Engineer: The target is Gadd45b, with this sequence: MTLEEVVGCNITDTKMDTVSQALEELLVAAQRQDCLTVGVYESAKLMNVDPDCVVLCILATDEEDLDDIALQIHFTLLQAFCCDNDINILRVSGLRRLAQVLDEPATVENSEPRDFHCILVTNSQCQPLKCQALKDVGTYCEESRCKNQWIPYLSLQER

The starting minibinder is: GSSSSMSPKEEAEMVKKFARILVKRAMREGSEEAERRAAEMLKLFLKSPKYKSALMQALGEMSEDEAEVFIKLLIEAYKMLQ

Co-folded model of the target and the binder:
């Protein structure tokens, strides 16, 4: 491994690591404020009924999900809805880390797992979501669009 | 089979909204690239009888101008499946 390869990798990892941490902070804050909709079907229903309350759409998959045709169809519907409503959309990998962020505590064996393939961050009817990390993630999405990447990607890694 | 799953009617309405979004964007952009992308998105839906049925319902609800564009997209999508 050359020194130049290590330096380049560090620069890229630092940028993604910062945005990934902001996403995790956003998700924790949104869950505490009751501003998350979790699940592919739950998200699709909300996008059909009240897309104006949605401020970010997260589509999460790992490698084994790529062969799931039904999931890909629902992702395609959600992507089209987000584009039509100017909703920021983000692809994420690292479902295990995502579950850790949202389903603590450590003893979760007695809890039924939620479907984390799609998560919507919303405003409430009474109050907008209050979280600075939302702006940071939104800026990342906007920067990606300026580079012709409408749907940017993040990898969530265990820390 | 959970009660949290979408009903067939709700799912059909989502697919019809999707079809109208594709047609609206194709008409607005007017490029062959935009039409090709829309046709690519339709391919997966055409492989399933229930989604295909909802697309046909959407076609029957469209104005004549919209329907003409949607038929063009469907033809292109079927060519891609060949």
């Amino acid at each position: 491994m050359t020194l130049e390869e290590v330096v380049g990798c560090n620069i890229t990892d630092t940028k993604m690591d910062t945005v990934s941490q902001a996403l995790e902070e956003l998700l924790v804050a949104a869950q505490r404020q009751d501003c998350l909709t979790v699940g592919v079907y739950e998200s699709a229903k909300l996008m059909n009924v009240d897309p104006d309350c949605v401020v970010l759409c997260i589509l999460a998959t790992d490698e084994e999900d790529l062969d799931d045709i039904a999931l890909q169809i629902h992702f395609t519907l959600l992507q089209a809805f987000c584009c039509d409503n100017d909703i920021n959309i983000l692809r994420v990998s690292g479902l295990r880390r995502l579950a850790q962020v949202l389903d603590e505590p450590a003893t979760v064996e007695n809890s039924e797992p939620r479907d984390f393939h799609c998560i919507l961050v919303t405003n409430s009817q009474c109050q907008p979501l209050k979280c600075q990390a939302l702006k940071d993630v939104g800026t990342y999405c906007e920067e990606s669009r300026c580079k012709n990447q409408w749907i940017p990607y993040l990898s969530l890694q265990e820390r | 089979g959970s009660s949290s799953s979408m009903s067939p009617k709700e799912e059909a309405e989502m697919v019809k909204k999707f079809a109208r979004i594709l047609v609206k964007r194709a008409m607005r952009e007017g490029s062959e690239e935009a039409e090709r992308r829309a046709a690519e998105m339709l391919k997966l839906f055409l492989k399933s009888p229930k989604y295909k049925s909802a697309l046909m319902q959407a076609l029957g609800e469209m104005s004549e101008d919209e329907a003409e564009v949607f038929i063009k997209l469907l033809i292109e999508a079927y060519k891609m499946l060949q």

Analyst: Every structure and binding change discussed here is a computational prediction, not an observation.

Engineer: Binder Leu44, in helix 2, rests against the target's Gln72 and Ile73. How would L44M change engagement with the target?

Analyst: It is predicted to weaken engagement, so the starting design remains the current lead. The variant has no reliable placement on the target. Methionine's longer, more flexible side chain may fit this spot poorly.

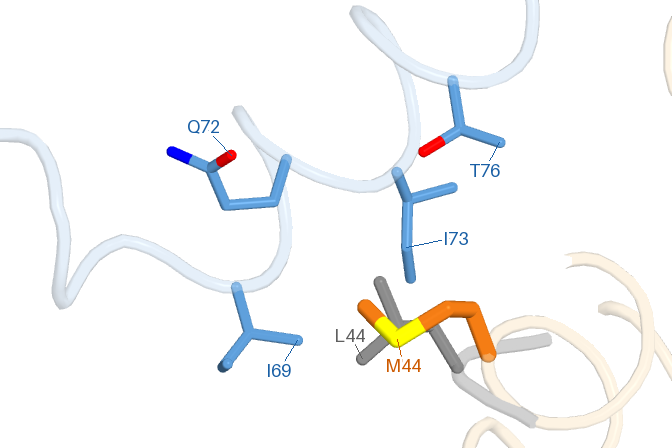
L44M overlaid on the earlier pose, with the old side chain gray, the new one orange, and target Ile69, Gln72, Ile73 and Thr76 blue. Throughout, dashed lines are the polar contacts of just the one model drawn; the text goes by what most predictions agree on, which may be fewer bonds.

Engineer: Binder Arg25, in helix 1, hydrogen-bonds to the backbone of target Cys83. Should I prioritize R25M?

Analyst: Yes, predicted binding rises, and R25M is carried forward. Met25 makes no lasting target contact, but binder Ile21 now also meets target Ala80. A long, uncharged side chain may help this stretch of helix settle against the target.

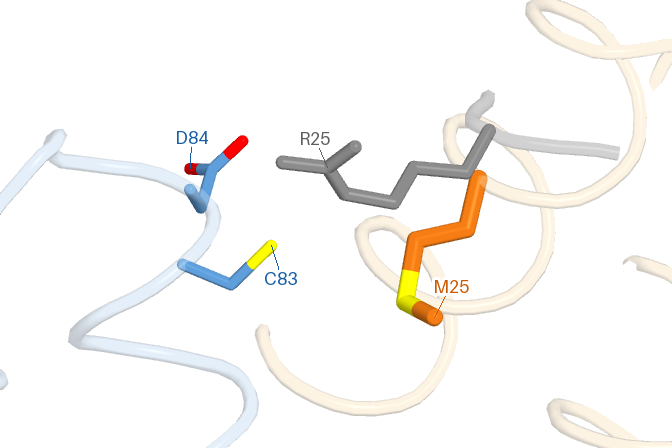
R25M beside target Cys83 and Asp84.

Engineer: Binder Glu13, in helix 1, has no consistent target contact. Is the E13K variant a stronger binder?

Analyst: No, it is predicted to be much weaker, so it is dropped. No dependable bound arrangement emerges, and contacts don't explain the loss. Reversing the charge might upset the electrostatics of a helix already rich in lysine.

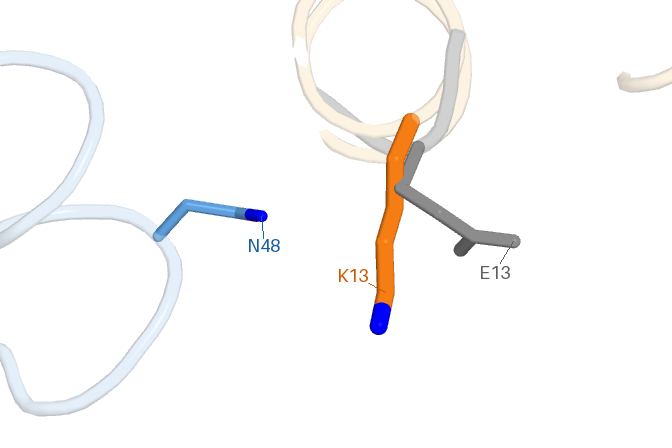
E13K overlaid on the earlier pose, near target Asn48.

Engineer: Binder Glu29 sits in a loop, also without a steady target partner. How does E29L bind compared with the current lead?

Analyst: Far more weakly in the predictions, so Glu29 stays. The variant's placement is uncertain, and no lost contact accounts for that. Leucine may simply be ill suited to a loop facing water.

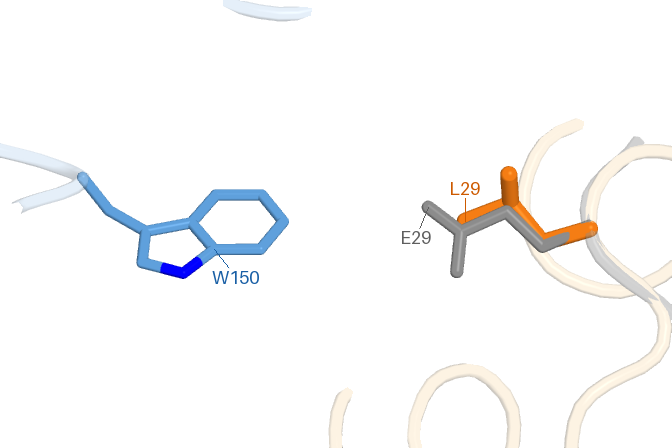
E29L overlaid on the earlier pose, with target Trp150.

Engineer: Binder Ile21, in helix 1, lies against target Ala80, Phe81 and Asp84. What would I21V do to engagement?

Analyst: It sharply weakens modelled engagement, and Ile21 is kept. The variant finds no convincing bound position. Valine retains the branching but is one carbon shorter, which suggests this patch needs isoleucine's full reach.

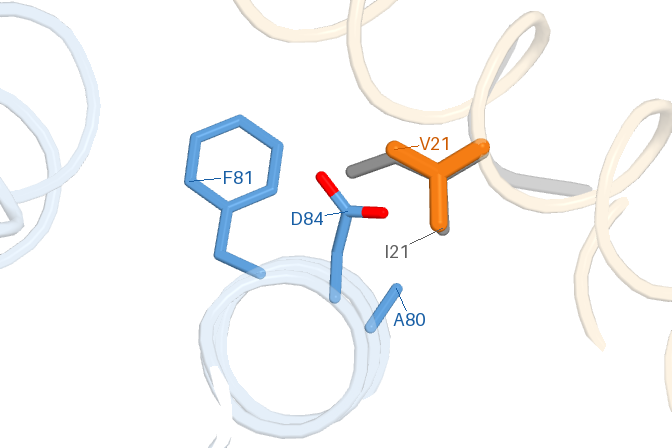
I21V overlaid on the earlier pose, with target Ala80, Phe81 and Asp84.

Engineer: Binder Met41, in helix 2, contacts target Thr76 and Ala80. Does M41Y deserve priority?

Analyst: No, predicted binding falls steeply, so methionine stays. How the variant would sit is unclear. A rigid aromatic ring probably cannot fit against the target helix where a flexible methionine can.

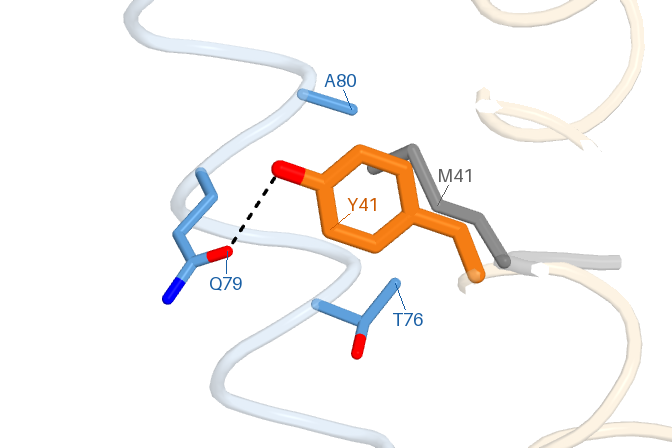
M41Y with target Thr76, Gln79 and Ala80.

Engineer: Binder Met14, in helix 1, touches target Ala44 and Asn48. Does M14F make a stronger binder?

Analyst: No, it is expected to make a much weaker one, and it is set aside. There is no trustworthy pose to inspect. Both residues are hydrophobic, so the likely problem is the shape of the broad phenyl ring.

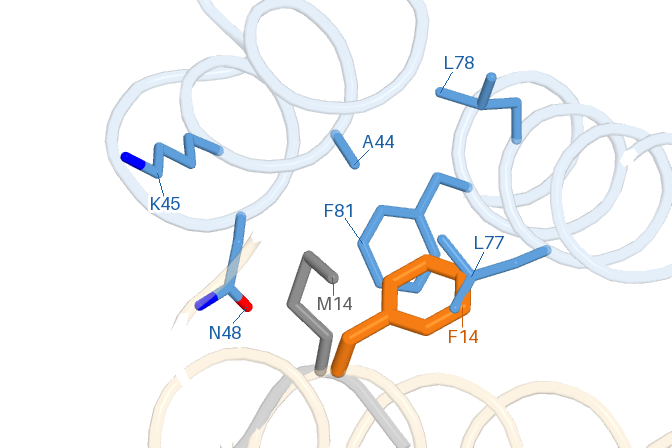
M14F overlaid on the earlier pose, among target Ala44, Asn48, Leu77 and Phe81.

Engineer: This step pairs S5A with K17A. Binder Ser5, in the N-terminal loop, grazes target Tyr41, while binder Lys17, in helix 1, lies against target Phe81. How does the pair compare with the current lead?

Analyst: It is computed to bind far more weakly, and neither change is kept. The complex is poorly defined. Alanine would remove the hydrocarbon stretch that lysine lays against the ring, though the effects of the two changes can't be separated.

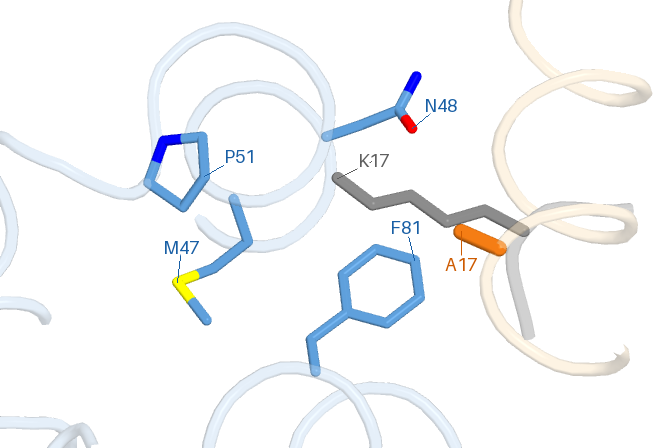
K17A overlaid on the earlier pose, with target Met47, Asn48, Pro51 and Phe81.

Engineer: Binder Ser4, in the same loop, also brushes target Tyr41. How would S4N affect engagement when paired with K17Y, which replaces that lysine beside target Phe81?

Analyst: Predicted engagement weakens greatly, so both are discarded. Again no reliable pose appears. Tyrosine could in principle stack with phenylalanine, but it may be too bulky here, and S4N could also contribute.

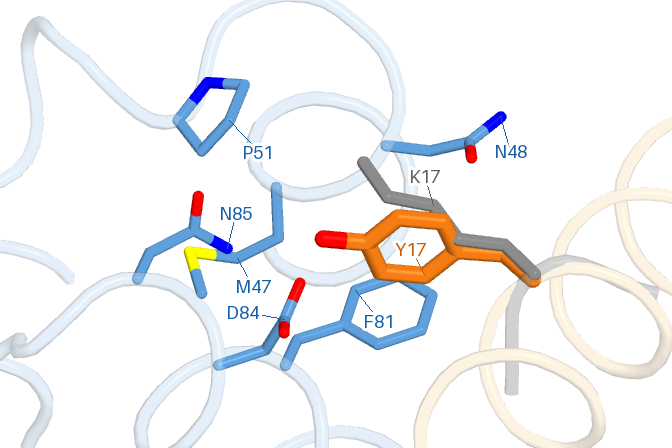
K17Y overlaid on the earlier pose, near target Asn48, Phe81 and Asp84.

Engineer: Binder Ser2, near the tip of that loop, makes no regular target contact. Should I prioritize S2G?

Analyst: There is no particular reason to, as predicted binding is about the same. The current lead keeps Ser2. Glycine finds no steady partner either, consistent with a position outside the interface.

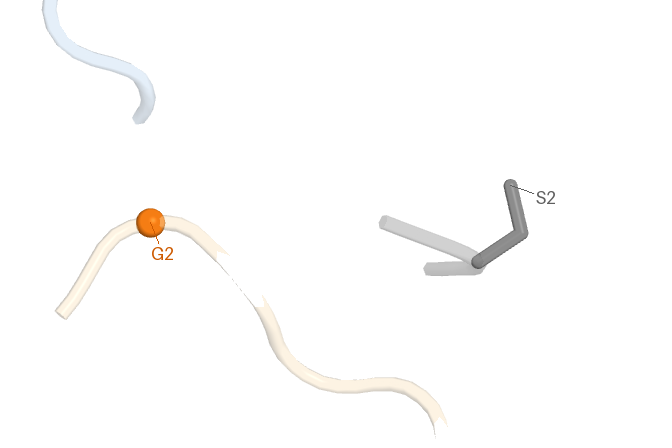
S2G with the old binder overlaid on the new pose and no target residue close enough to draw.

Engineer: In the current lead, binder Leu44 only skims target Gln72, Ile73 and Thr76. Is the L44T variant stronger?

Analyst: Yes, it is predicted to be much stronger, and it becomes the current lead. Thr44 sits snugly against target Gln72 and Ile73, and binder Lys47 gains contact with target Ile69. A compact, branched side chain may let helix 2 seat better than leucine or methionine allows.

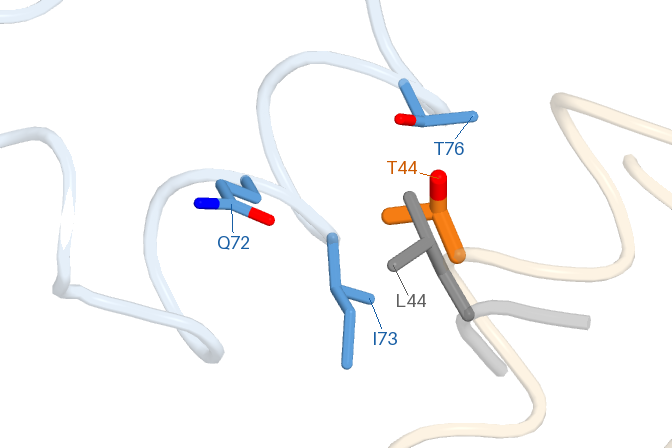
L44T with target Gln72, Ile73 and Thr76.

Engineer: Binder Lys17 now hydrogen-bonds to the backbone of target Asn48 as well as touching target Phe81. Describe how K17L binds relative to the current lead.

Analyst: Its modelled binding is far weaker, so Lys17 stays. The variant has no well-defined placement. Leucine is hydrophobic, but its side chain cannot donate a hydrogen bond. This site seems to want a slender chain with a charged, hydrogen-bonding tip, which alanine and tyrosine also fail to supply.

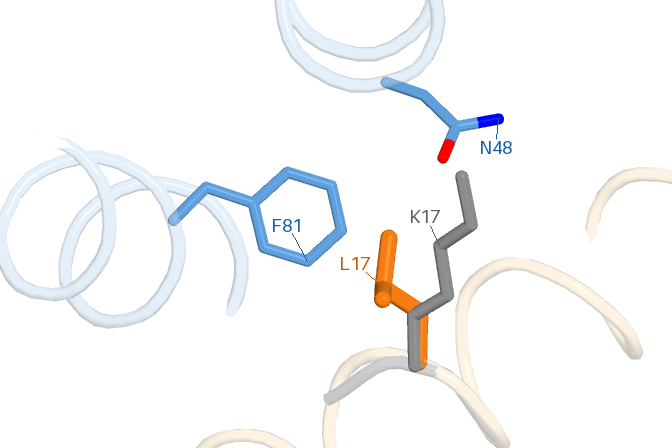
K17L overlaid on the earlier pose, with target Asn48 and Phe81.

Engineer: Binder Glu10, in helix 1, makes glancing contact with target Lys45. How would E10G alter engagement?

Analyst: It is predicted to weaken it severely and is not adopted. Gly10 has no persistent target contact. Losing so light a touch hardly explains the drop, but glycine may loosen the helix, and any longer-range attraction to the lysine would go too.

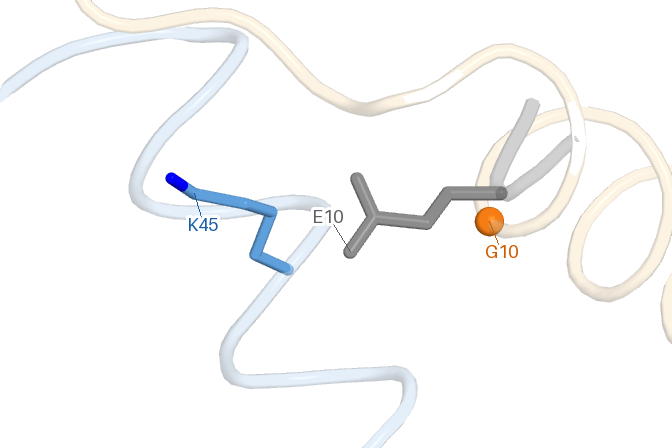
E10G near target Lys45.

Engineer: Binder Met25 still has no stable contact with the target. Is M25A worth prioritizing?

Analyst: No, expected binding falls a long way, and Met25 remains. The variant can't be placed with confidence, and direct contacts offer no explanation. Since methionine fares better than both arginine and alanine, its nonpolar bulk may support the binder's own structure at the interface edge.

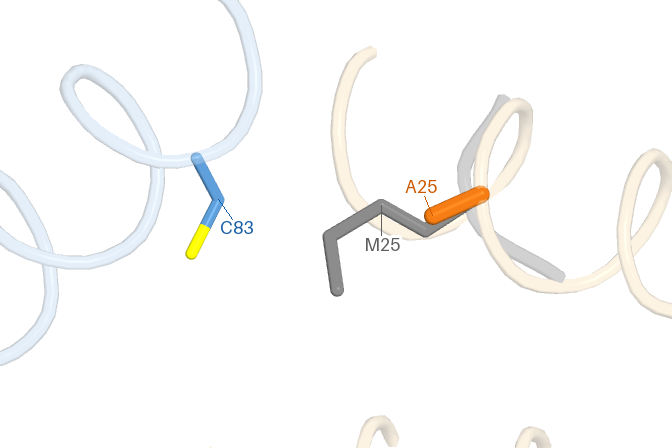
M25A near target Cys83.

Engineer: Binder Thr44 nestles against target Gln72 and Ile73. Does T44S give a stronger binder?

Analyst: No, the prediction is a far weaker one, so threonine is retained. Ser44 only grazes target Ile73, and binder Lys47 loses its packing against target Ile69. Serine keeps the hydroxyl but lacks the methyl group. Threonine apparently fills a space that serine leaves open and that leucine and methionine are too large for.

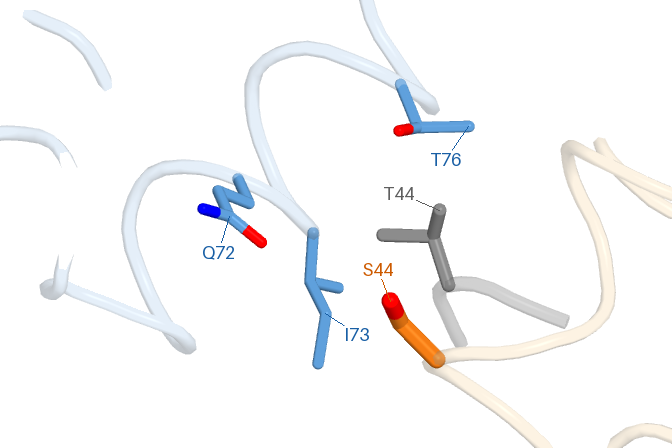
T44S with target Gln72, Ile73 and Thr76.

Engineer: This step combines M6L and F45L. Binder Met6, in the N-terminal loop, contacts target Tyr41 and Lys45, and binder Phe45, in helix 2, contacts target Ile73 and Leu77. How does it bind compared with the current lead?

Analyst: It is predicted to bind more tightly, and both changes are carried forward. Leu6 keeps the old partners and adds target Ala44, while Leu45 does likewise and adds target Thr76. Binder Thr44 also reaches Thr76, though binder Met14 loses target Asn48. Leucine may match these surfaces more closely, but neither change can be credited alone.

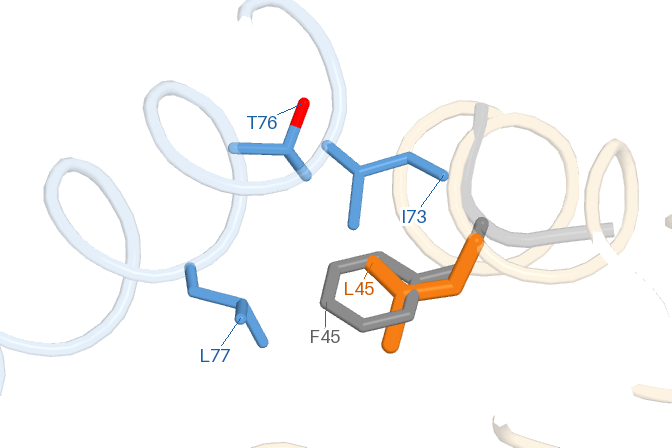
F45L with target Ile73, Thr76 and Leu77.

Engineer: Binder Ser5 now makes a hydrogen bond through its backbone to target Lys45. How would S5P change engagement?

Analyst: It strengthens computed engagement and joins the current lead. Pro5 rests against target Tyr41, and the backbone of binder Ser4 takes over the bond to Lys45. Binder Met14 regains target Asn48, and binder Arg37 meets target Trp150. Proline probably stiffens the loop while offering a ring that suits an aromatic neighbor.

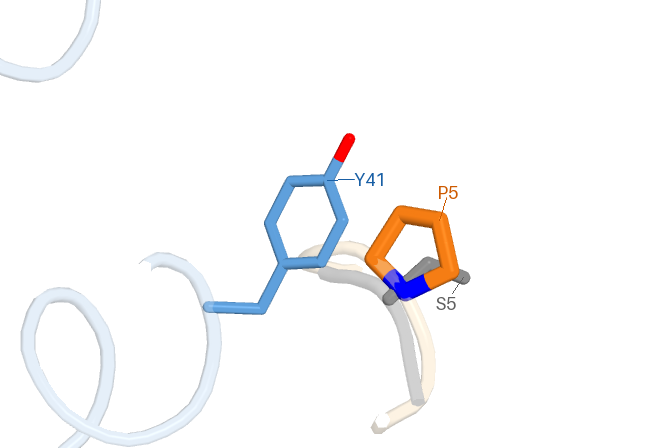
S5P beside target Tyr41.

Engineer: Binder Tyr51, in helix 3, leans on target Ile73. Should I favor Y51H when choosing what to make?

Analyst: Not particularly. Predicted binding is essentially unchanged, so Tyr51 stays. His51 still touches Ile73, and binder Glu11 gains packing and a hydrogen bond with target His74. However, binder Lys47 loses its contact with target Ile69 and its hydrogen bond to target Gln72, so gains and losses may cancel.

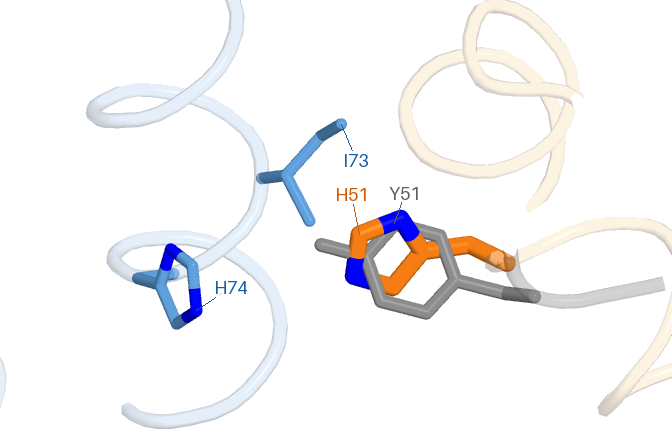
Y51H with target Ile73 and His74.

Engineer: Which design comes out best overall?

Analyst: The one carrying S5P, M6L, R25M, L44T and F45L. It is predicted to bind far better than the starting design, with a confidently modelled interface. Its sequence is: GSSSPLSPKEEAEMVKKFARILVKMAMREGSEEAERRAAEMLKTLLKSPKYKSALMQALGEMSEDEAEVFIKLLIEAYKMLQ

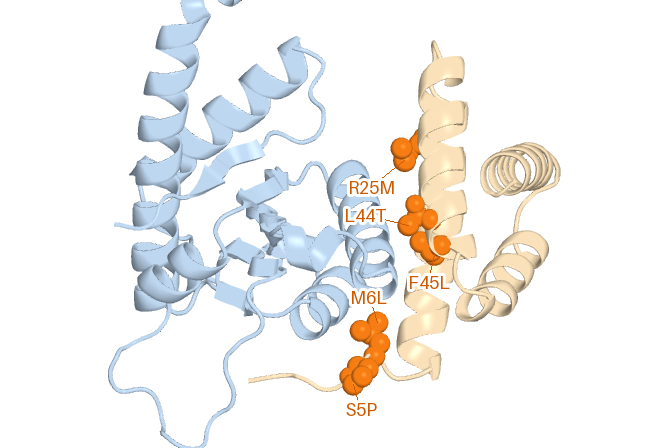
The whole final complex, with the target pale blue, the binder pale orange, and side chains that differ from the start as orange spheres.

Engineer: What does this target want from a binder?

Analyst: The predictions favor closely fitted, mostly nonpolar side chains along the target helix bearing Ile73, Thr76, Leu77, Ala80 and Phe81. Binder Met14, Phe18, Ile21, Met41, Thr44, Leu45 and Tyr51 cover that face. Shape appears decisive, with flexible methionine preferred at binder positions 14 and 41, isoleucine's reach at 21, and compact threonine at 44. Position 51 accepts histidine as well as tyrosine.

Around that core, the favored design sets binder Pro5 and Leu6 against target Tyr41, with lysines at the polar rim. Binder Lys17 hydrogen-bonds to target Asn48 while lying on Phe81, binder Lys47 bonds to target Gln72, and binder Lys24 forms a salt bridge with target Asp84.

On the binder, the predictions argue against aromatic rings at 14 or 41, trimming Ile21 or Thr44, and replacing Lys17. They also favor keeping Glu10, Glu13, Met25 and Glu29, where changes prove costly even when the residue being replaced has little or no contact with the target.